A minibinder against a DUF86 domain-containing protein from Fusobacteriaceae

Target sequence: MSPNIANDLLYILSILESIGKLSEYTKGYSDAEEFFEVVNQMPFNASLSLLVNIGEASGKMSKELREKHVNIPWKTMKNFRNRVAYDYVNLNIFIISDVIKDKLPSILENLEDIVSVELNNKKFILEEYQDAYRQQVL

Starting binder: MPRLTEFQIRRLIEILLRYAEKGNDEKAAELVRRYLKRFREKRFDDEEREEFFAAFLEDLEKAVD

All structures and effects on binding described here are computed predictions, not measurements.

The first round makes L4N, E50M and L57F in the binder. Leu4 rests on the target's Tyr129, Glu50 against its Asp131, and Leu57 on its Leu126, Glu127 and Gln130. This variant is predicted to engage the target less tightly than the parent, meaning the best design so far, here the starting one. It cannot be placed reliably, so no single replacement can be blamed.

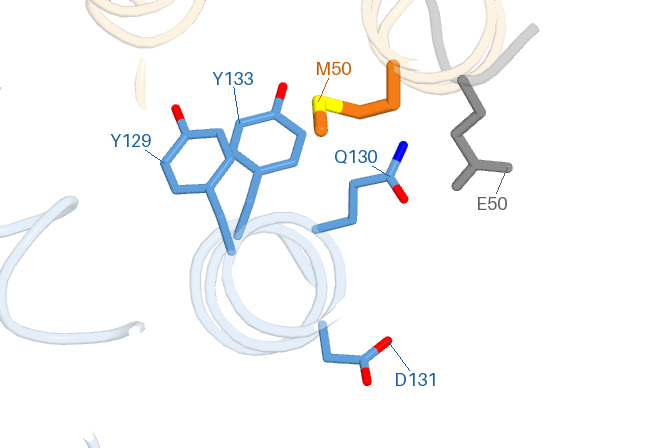
E50M near target Tyr129, Asp131 and Tyr133, with the old side chain gray, the new one orange and target residues blue. Here and below, any dashes link polar atoms that lie close in one sampled model; the text follows the consensus of the predictions, so the two can differ.

Next come R3Y, F7N and L57R. The binder's Arg3 forms a salt bridge with target Asp131, Phe7 leans on Glu17, and Leu57 lies over Leu126 and its neighbors. The prediction is that these replacements weaken binding. Again no dependable pose emerges, though trading away a salt bridge and hydrophobic surface together could plausibly be costly.

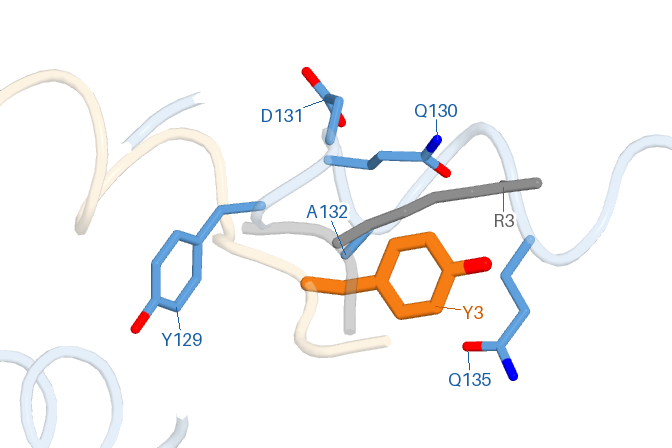
R3Y beside target Tyr129, Gln130 and Asp131.

Round three pairs E47N with F53Y. Binder Glu47 has no lasting contact with the target, while Phe53 sits against target Tyr129. Carrying both replacements, the binder forms a weaker modelled interaction than the parent. Its position is uncertain, so the idea that the added hydroxyl is awkward to bury remains speculation.

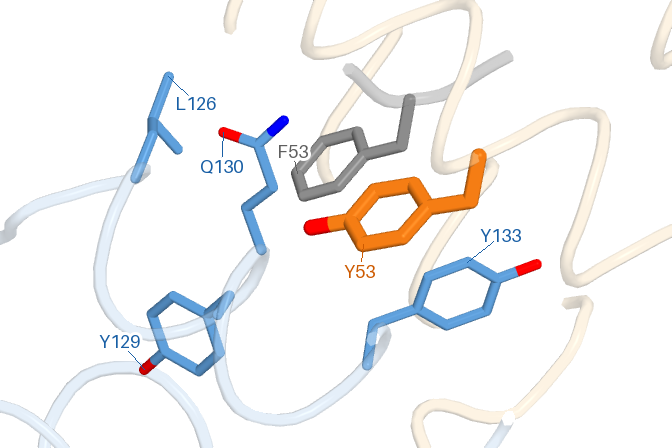
F53Y with target Leu126, Tyr129 and Tyr133.

Round four tries M1P, R11K and A54D. The binder's Met1 touches target Ala6, Glu128 and Tyr129, Arg11 pairs with Glu112, and Ala54 only grazes Gln130. The predicted affinity exceeds the parent's, and all three replacements are carried forward. Pro1 gives up Ala6, while Lys11 keeps the salt bridge and adds contact with target Leu16. Asp54 lies against Gln130 and hydrogen-bonds to the target backbone at Asp131 and Ala132, which may outweigh sitting near the negative charge of Asp131. The credit cannot be divided among them.

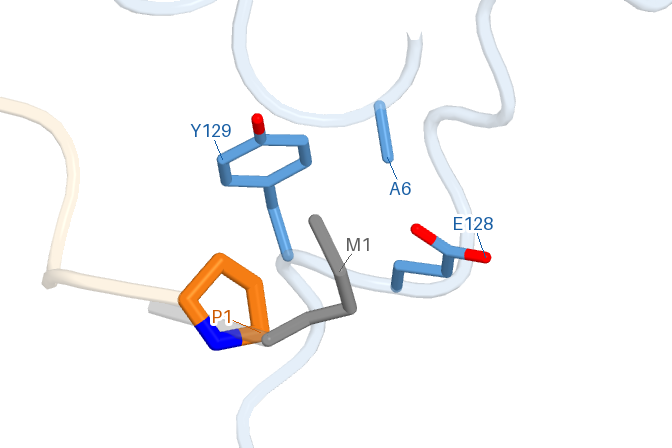
M1P near target Ala6, Glu128 and Tyr129.

Y19H, F53L and D54F follow. Binder Tyr19 hydrogen-bonds to target Asp113 and touches Ser116, Phe53 meets Tyr129, and Asp54 holds the backbone at Asp131 and Ala132. Introduced into the parent, the set produces a predicted loss in binding. The binder shifts, His19 lacks the Asp113 bond, and Leu53 scarcely reaches Tyr129. Phe54 finds Tyr133 but cannot make the aspartate's hydrogen bonds, so the new hydrophobic contact apparently does not cover the losses.

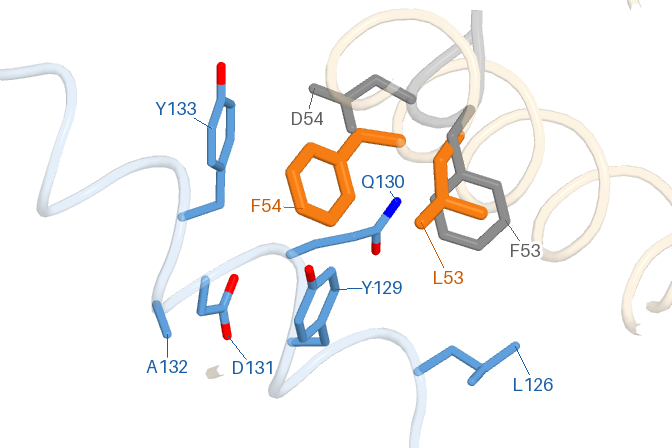
D54F and F53L with target Tyr129, Gln130, Asp131 and Tyr133.

Round six combines P2A, L12Q and D54K. The binder's Pro2 contacts target Leu10, Leu12 sits against Leu13 and Leu126, and Asp54 lies along Gln130 to Ala132. The resulting binder is expected to engage the target far less tightly than the parent. No trustworthy pose remains to inspect. A polar glutamine among leucines is one suspect, and a lysine cannot accept the backbone hydrogen bonds that the aspartate does.

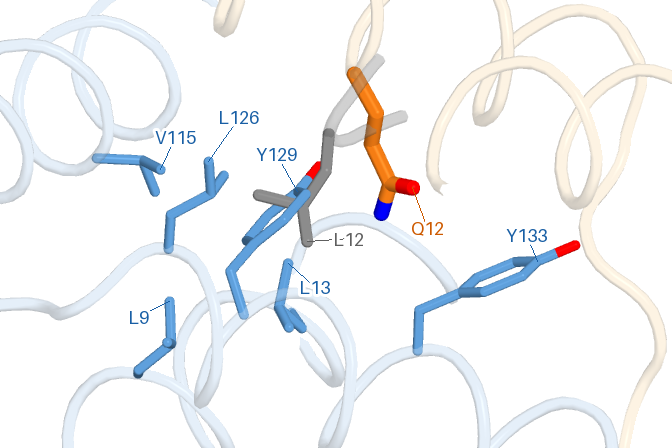
L12Q among target Leu9, Leu13, Val115 and Leu126.

In round seven, Y19L and L57R replace the binder tyrosine bonded to target Asp113 and the leucine covering Leu126 and Gln130. The calculation suggests that the pair weakens binding. Leu19 touches Asn120 instead, and Arg57 makes a salt bridge to Glu127 but leaves Gln130, while binder Pro2 comes away from target Leu10. The new charge pair probably repays little, since an exposed salt bridge competes with water.

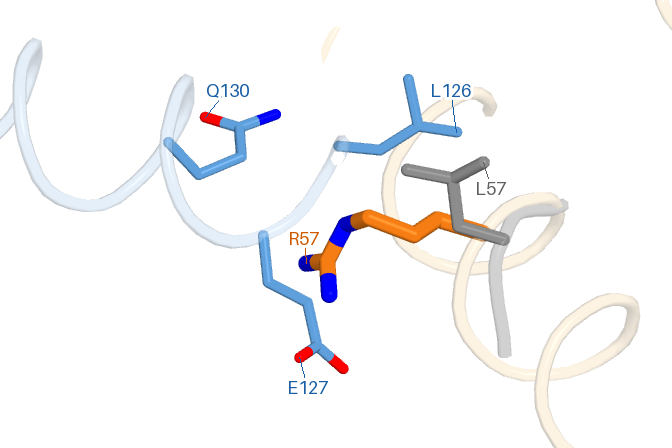
L57R with target Leu126, Glu127 and Gln130.

Round eight makes Y19F and D54L, where the binder's hydroxyl bonds to target Asp113 and its carboxylate to the backbone of Asp131 and Ala132. With these replacements, the computed interaction is weaker than the parent's. Phe19 settles against Asn120, and Leu54 retains only contact with Gln130. Both positions lose hydrogen bonds, seemingly without enough hydrophobic contact in return.

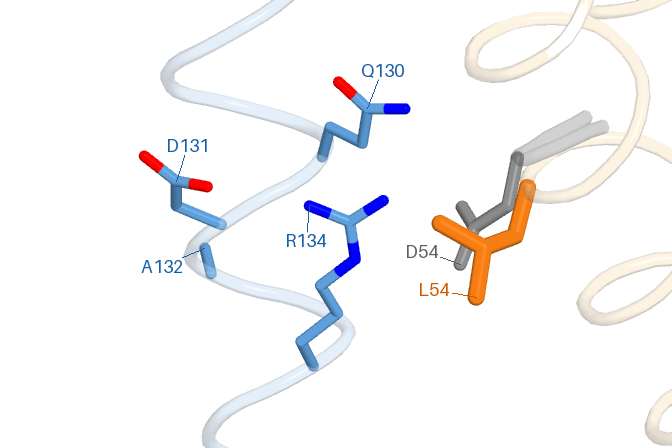
D54L beside target Gln130, Asp131, Ala132 and Arg134.

L16F and E50Y are next. Binder Leu16 just brushes target Leu119 and Leu126, while Glu50 lies against Asp131 and, in this parent, pairs with Arg134. The predicted affinity trails the parent's by a wide margin. Phe16 makes fuller contact with both leucines and Tyr50 meets Gln130 and Tyr133, but binder Phe53 moves from Tyr129 to Leu126. The bulky rings may disturb that fit, although the contacts hardly explain so large a drop.

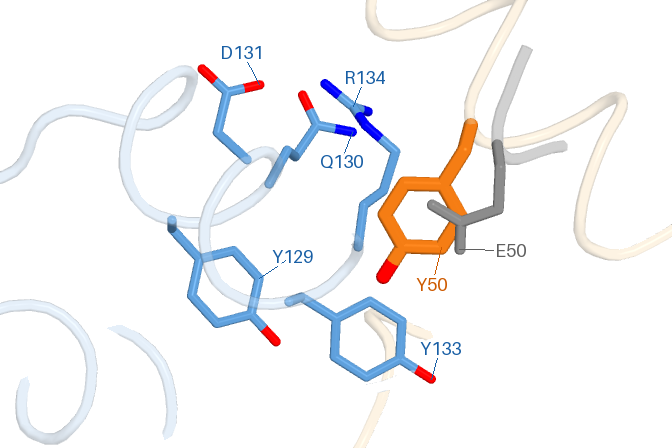
E50Y with target Tyr129, Gln130, Tyr133 and Arg134.

Round ten introduces Y19K and L57K, replacing the binder's Tyr19 over target Asp113 and Ser116 and its Leu57 over Leu126 and Gln130. Together they produce a modelled loss in binding. Lys19 hydrogen-bonds to Asn120 and Lys57 to the backbone of Tyr129, but the binder shifts, pulling Pro1 off Glu128 and Tyr129 and Pro2 off Leu10. The new polar bonds seem not to make up for the altered seating.

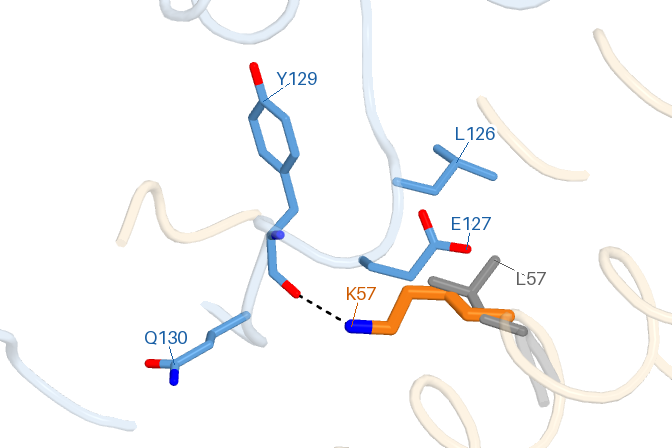
L57K with target Leu126, Glu127, Tyr129 and Gln130.

Round eleven makes E50M and D54M. Both binder acids sit close to target Asp131, with Glu50 bridging to Arg134 and Asp54 bonded to the backbone. The binder bearing both methionines is predicted to engage the target far more tightly than the parent, and it becomes the new parent. Each methionine lies against Tyr129 and Tyr133, and Met54 keeps a backbone hydrogen bond with Gln130. Binder Pro1 also gains Ala132, Tyr133 and a bond to Gln136.

The likely explanation is relief of charge repulsion together with flexible hydrophobic chains that fit both aromatic rings. Removing the acids one at a time, among other changes, did not help earlier, and neither Phe54, Leu54 nor Tyr50 contacted Tyr129. E50M also appeared in the unsuccessful first round, so the gain belongs to the pair in this setting.

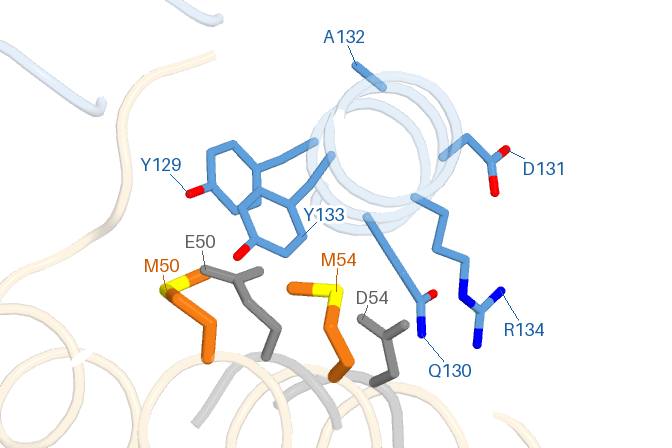
D54M and E50M with target Tyr129, Gln130, Asp131 and Tyr133.

Round twelve tests R3I and E58D. The binder's Arg3 now touches and hydrogen-bonds to target Tyr133, and Glu58 forms a salt bridge with Arg134. The expectation is that binding stays about the same, so the parent stands. Ile3 only skims the target's tyrosines, whereas Asp58 keeps the salt bridge and adds a hydrogen bond to Gln130. Either both changes matter little or they offset each other.

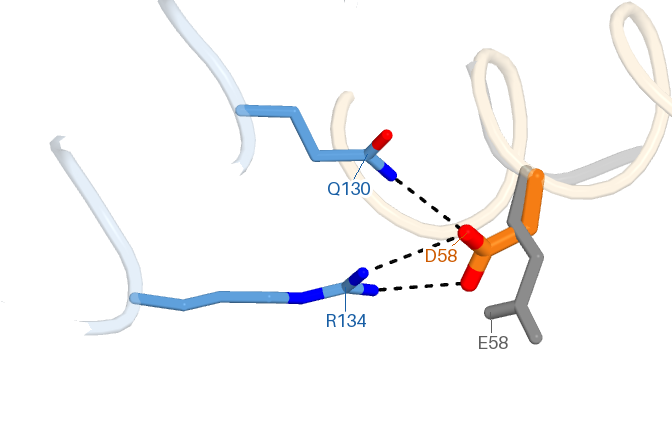
E58D with target Gln130 and Arg134.

Round thirteen pairs Y19E with E58D. In this parent, binder Tyr19 touches and hydrogen-bonds to target Asn120, and Glu58 pairs with Arg134. Carrying these replacements, the binder forms a stronger predicted interaction, and both are kept. Glu19 hydrogen-bonds to Ser116 and Asn120, and Asp58 again engages Gln130 and Arg134, although binder Arg3 loses its bond to Tyr133. A carboxylate suits such hydrogen-bond donors, but neither replacement is tested alone.

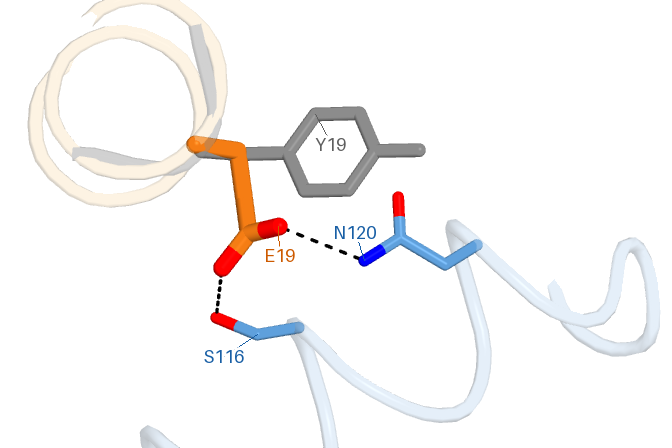
Y19E with target Ser116 and Asn120.

Then come L12M and E19D, at the binder leucine touching target Leu13 and the glutamate bonded to Ser116 and Asn120. The computed affinity falls far below the parent's. The complex can no longer be modelled with confidence. Methionine may fit the leucine's place poorly, or the shorter acid may bring its charge too near the target without satisfying it.

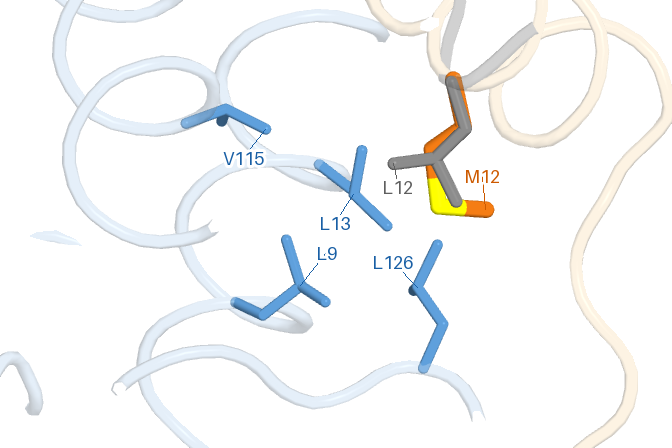
L12M near target Leu9, Leu13, Val115 and Leu126, with the variant laid onto the parent's pose.

Round fifteen makes F7Y and E19A. Binder Phe7 lies across target Leu16, Glu17 and Gly20, and Glu19 bonds to Ser116 and Asn120. The pair produces essentially no net change in predicted binding, and is not kept. Tyr7 preserves the ring's contacts and adds a hydrogen bond to the backbone of Leu16, while Ala19 hardly reaches Ser116. Either the tyrosine compensates or the glutamate's bonds are dispensable, which makes lost hydrogen bonds alone an unlikely explanation for the previous round.

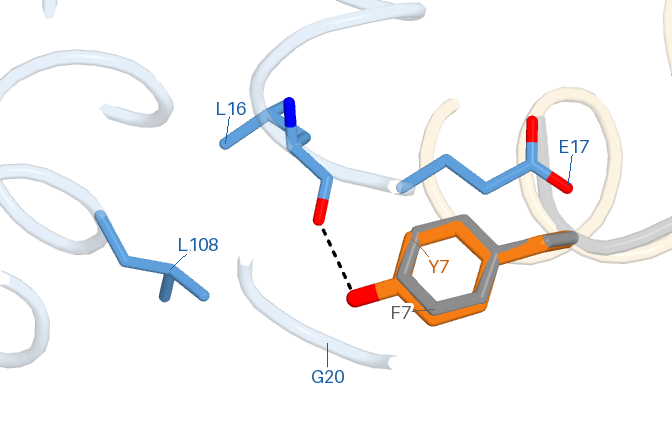
F7Y with target Leu16, Glu17 and Gly20.

Round sixteen combines L4I, M50Q and L57E. The binder's Leu4 touches target Tyr129, Met50 spans Tyr129 and Tyr133, and Leu57 covers Leu126 and Gln130. This binder is predicted to engage the target much less tightly than the parent. The pose shifts, and although Ile4 picks up Leu10, Ala132 and Tyr133, Pro1 loses its hold on both tyrosines. Gln50 leaves Tyr129, and Glu57 puts negative charge beside Glu127. Polar groups in place of hydrophobic ones, along with that repulsion, are the probable cost.

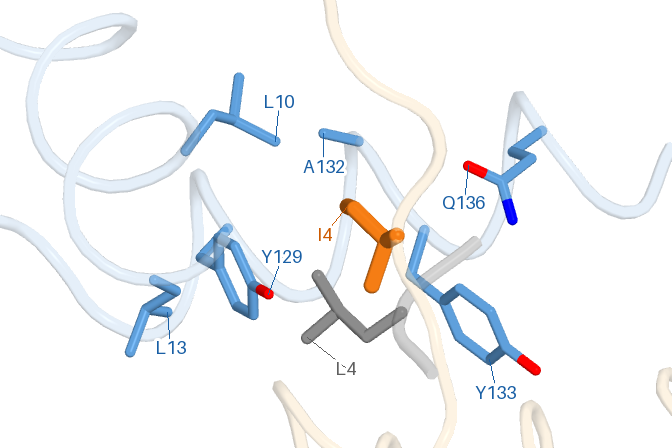
L4I with target Leu10, Tyr129, Tyr133 and Gln136.

The best design overall is that of round thirteen, which differs from the start by M1P, R11K, Y19E, E50M, A54M and E58D. Its modelled interface is confident, and its predicted binding is far stronger than the starting binder's.

Final binder: PPRLTEFQIRKLIEILLREAEKGNDEKAAELVRRYLKRFREKRFDDEERMEFFMAFLDDLEKAVD

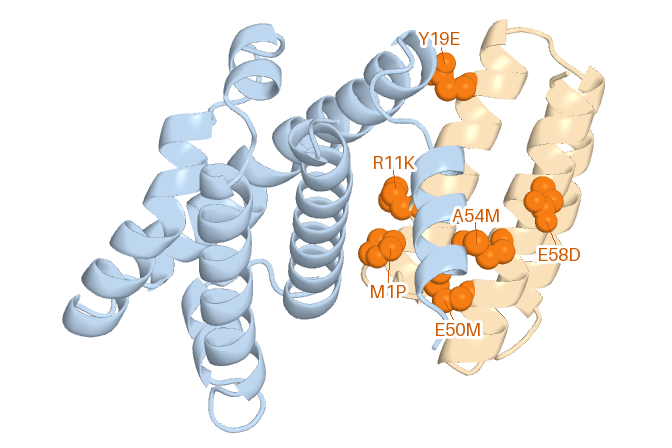
The final complex, with the target pale blue, the binder pale orange and side chains that differ from the start as orange spheres.

The predictions favor, above all, hydrophobic cover for the target's Tyr129 and Tyr133. Methionines at binder positions 50 and 54 supply it, supported by Pro1, Leu4 and Phe53, and Leu57 extends it over Leu126 and Gln130. On the binder's first helix, they favor keeping Leu12 against target Leu13, Ile15 against Val115, and an aromatic ring at position 7 across Leu16 and Gly20. Around the edges, the favored design offers Lys11 and Arg18 to target Glu112, an acid at 58 to Arg134, and Glu19 to Ser116 and Asn120, though alanine at 19 is tolerated alongside Tyr7.

The predictions argue against charged residues at binder position 57, against keeping both acids beside target Asp131, and against disturbing Leu12 or Phe53. Variants with rings at 16, 50 or 54 also fare worse, despite making new contacts. Because every round changes several residues together, these preferences describe combinations more securely than single replacements.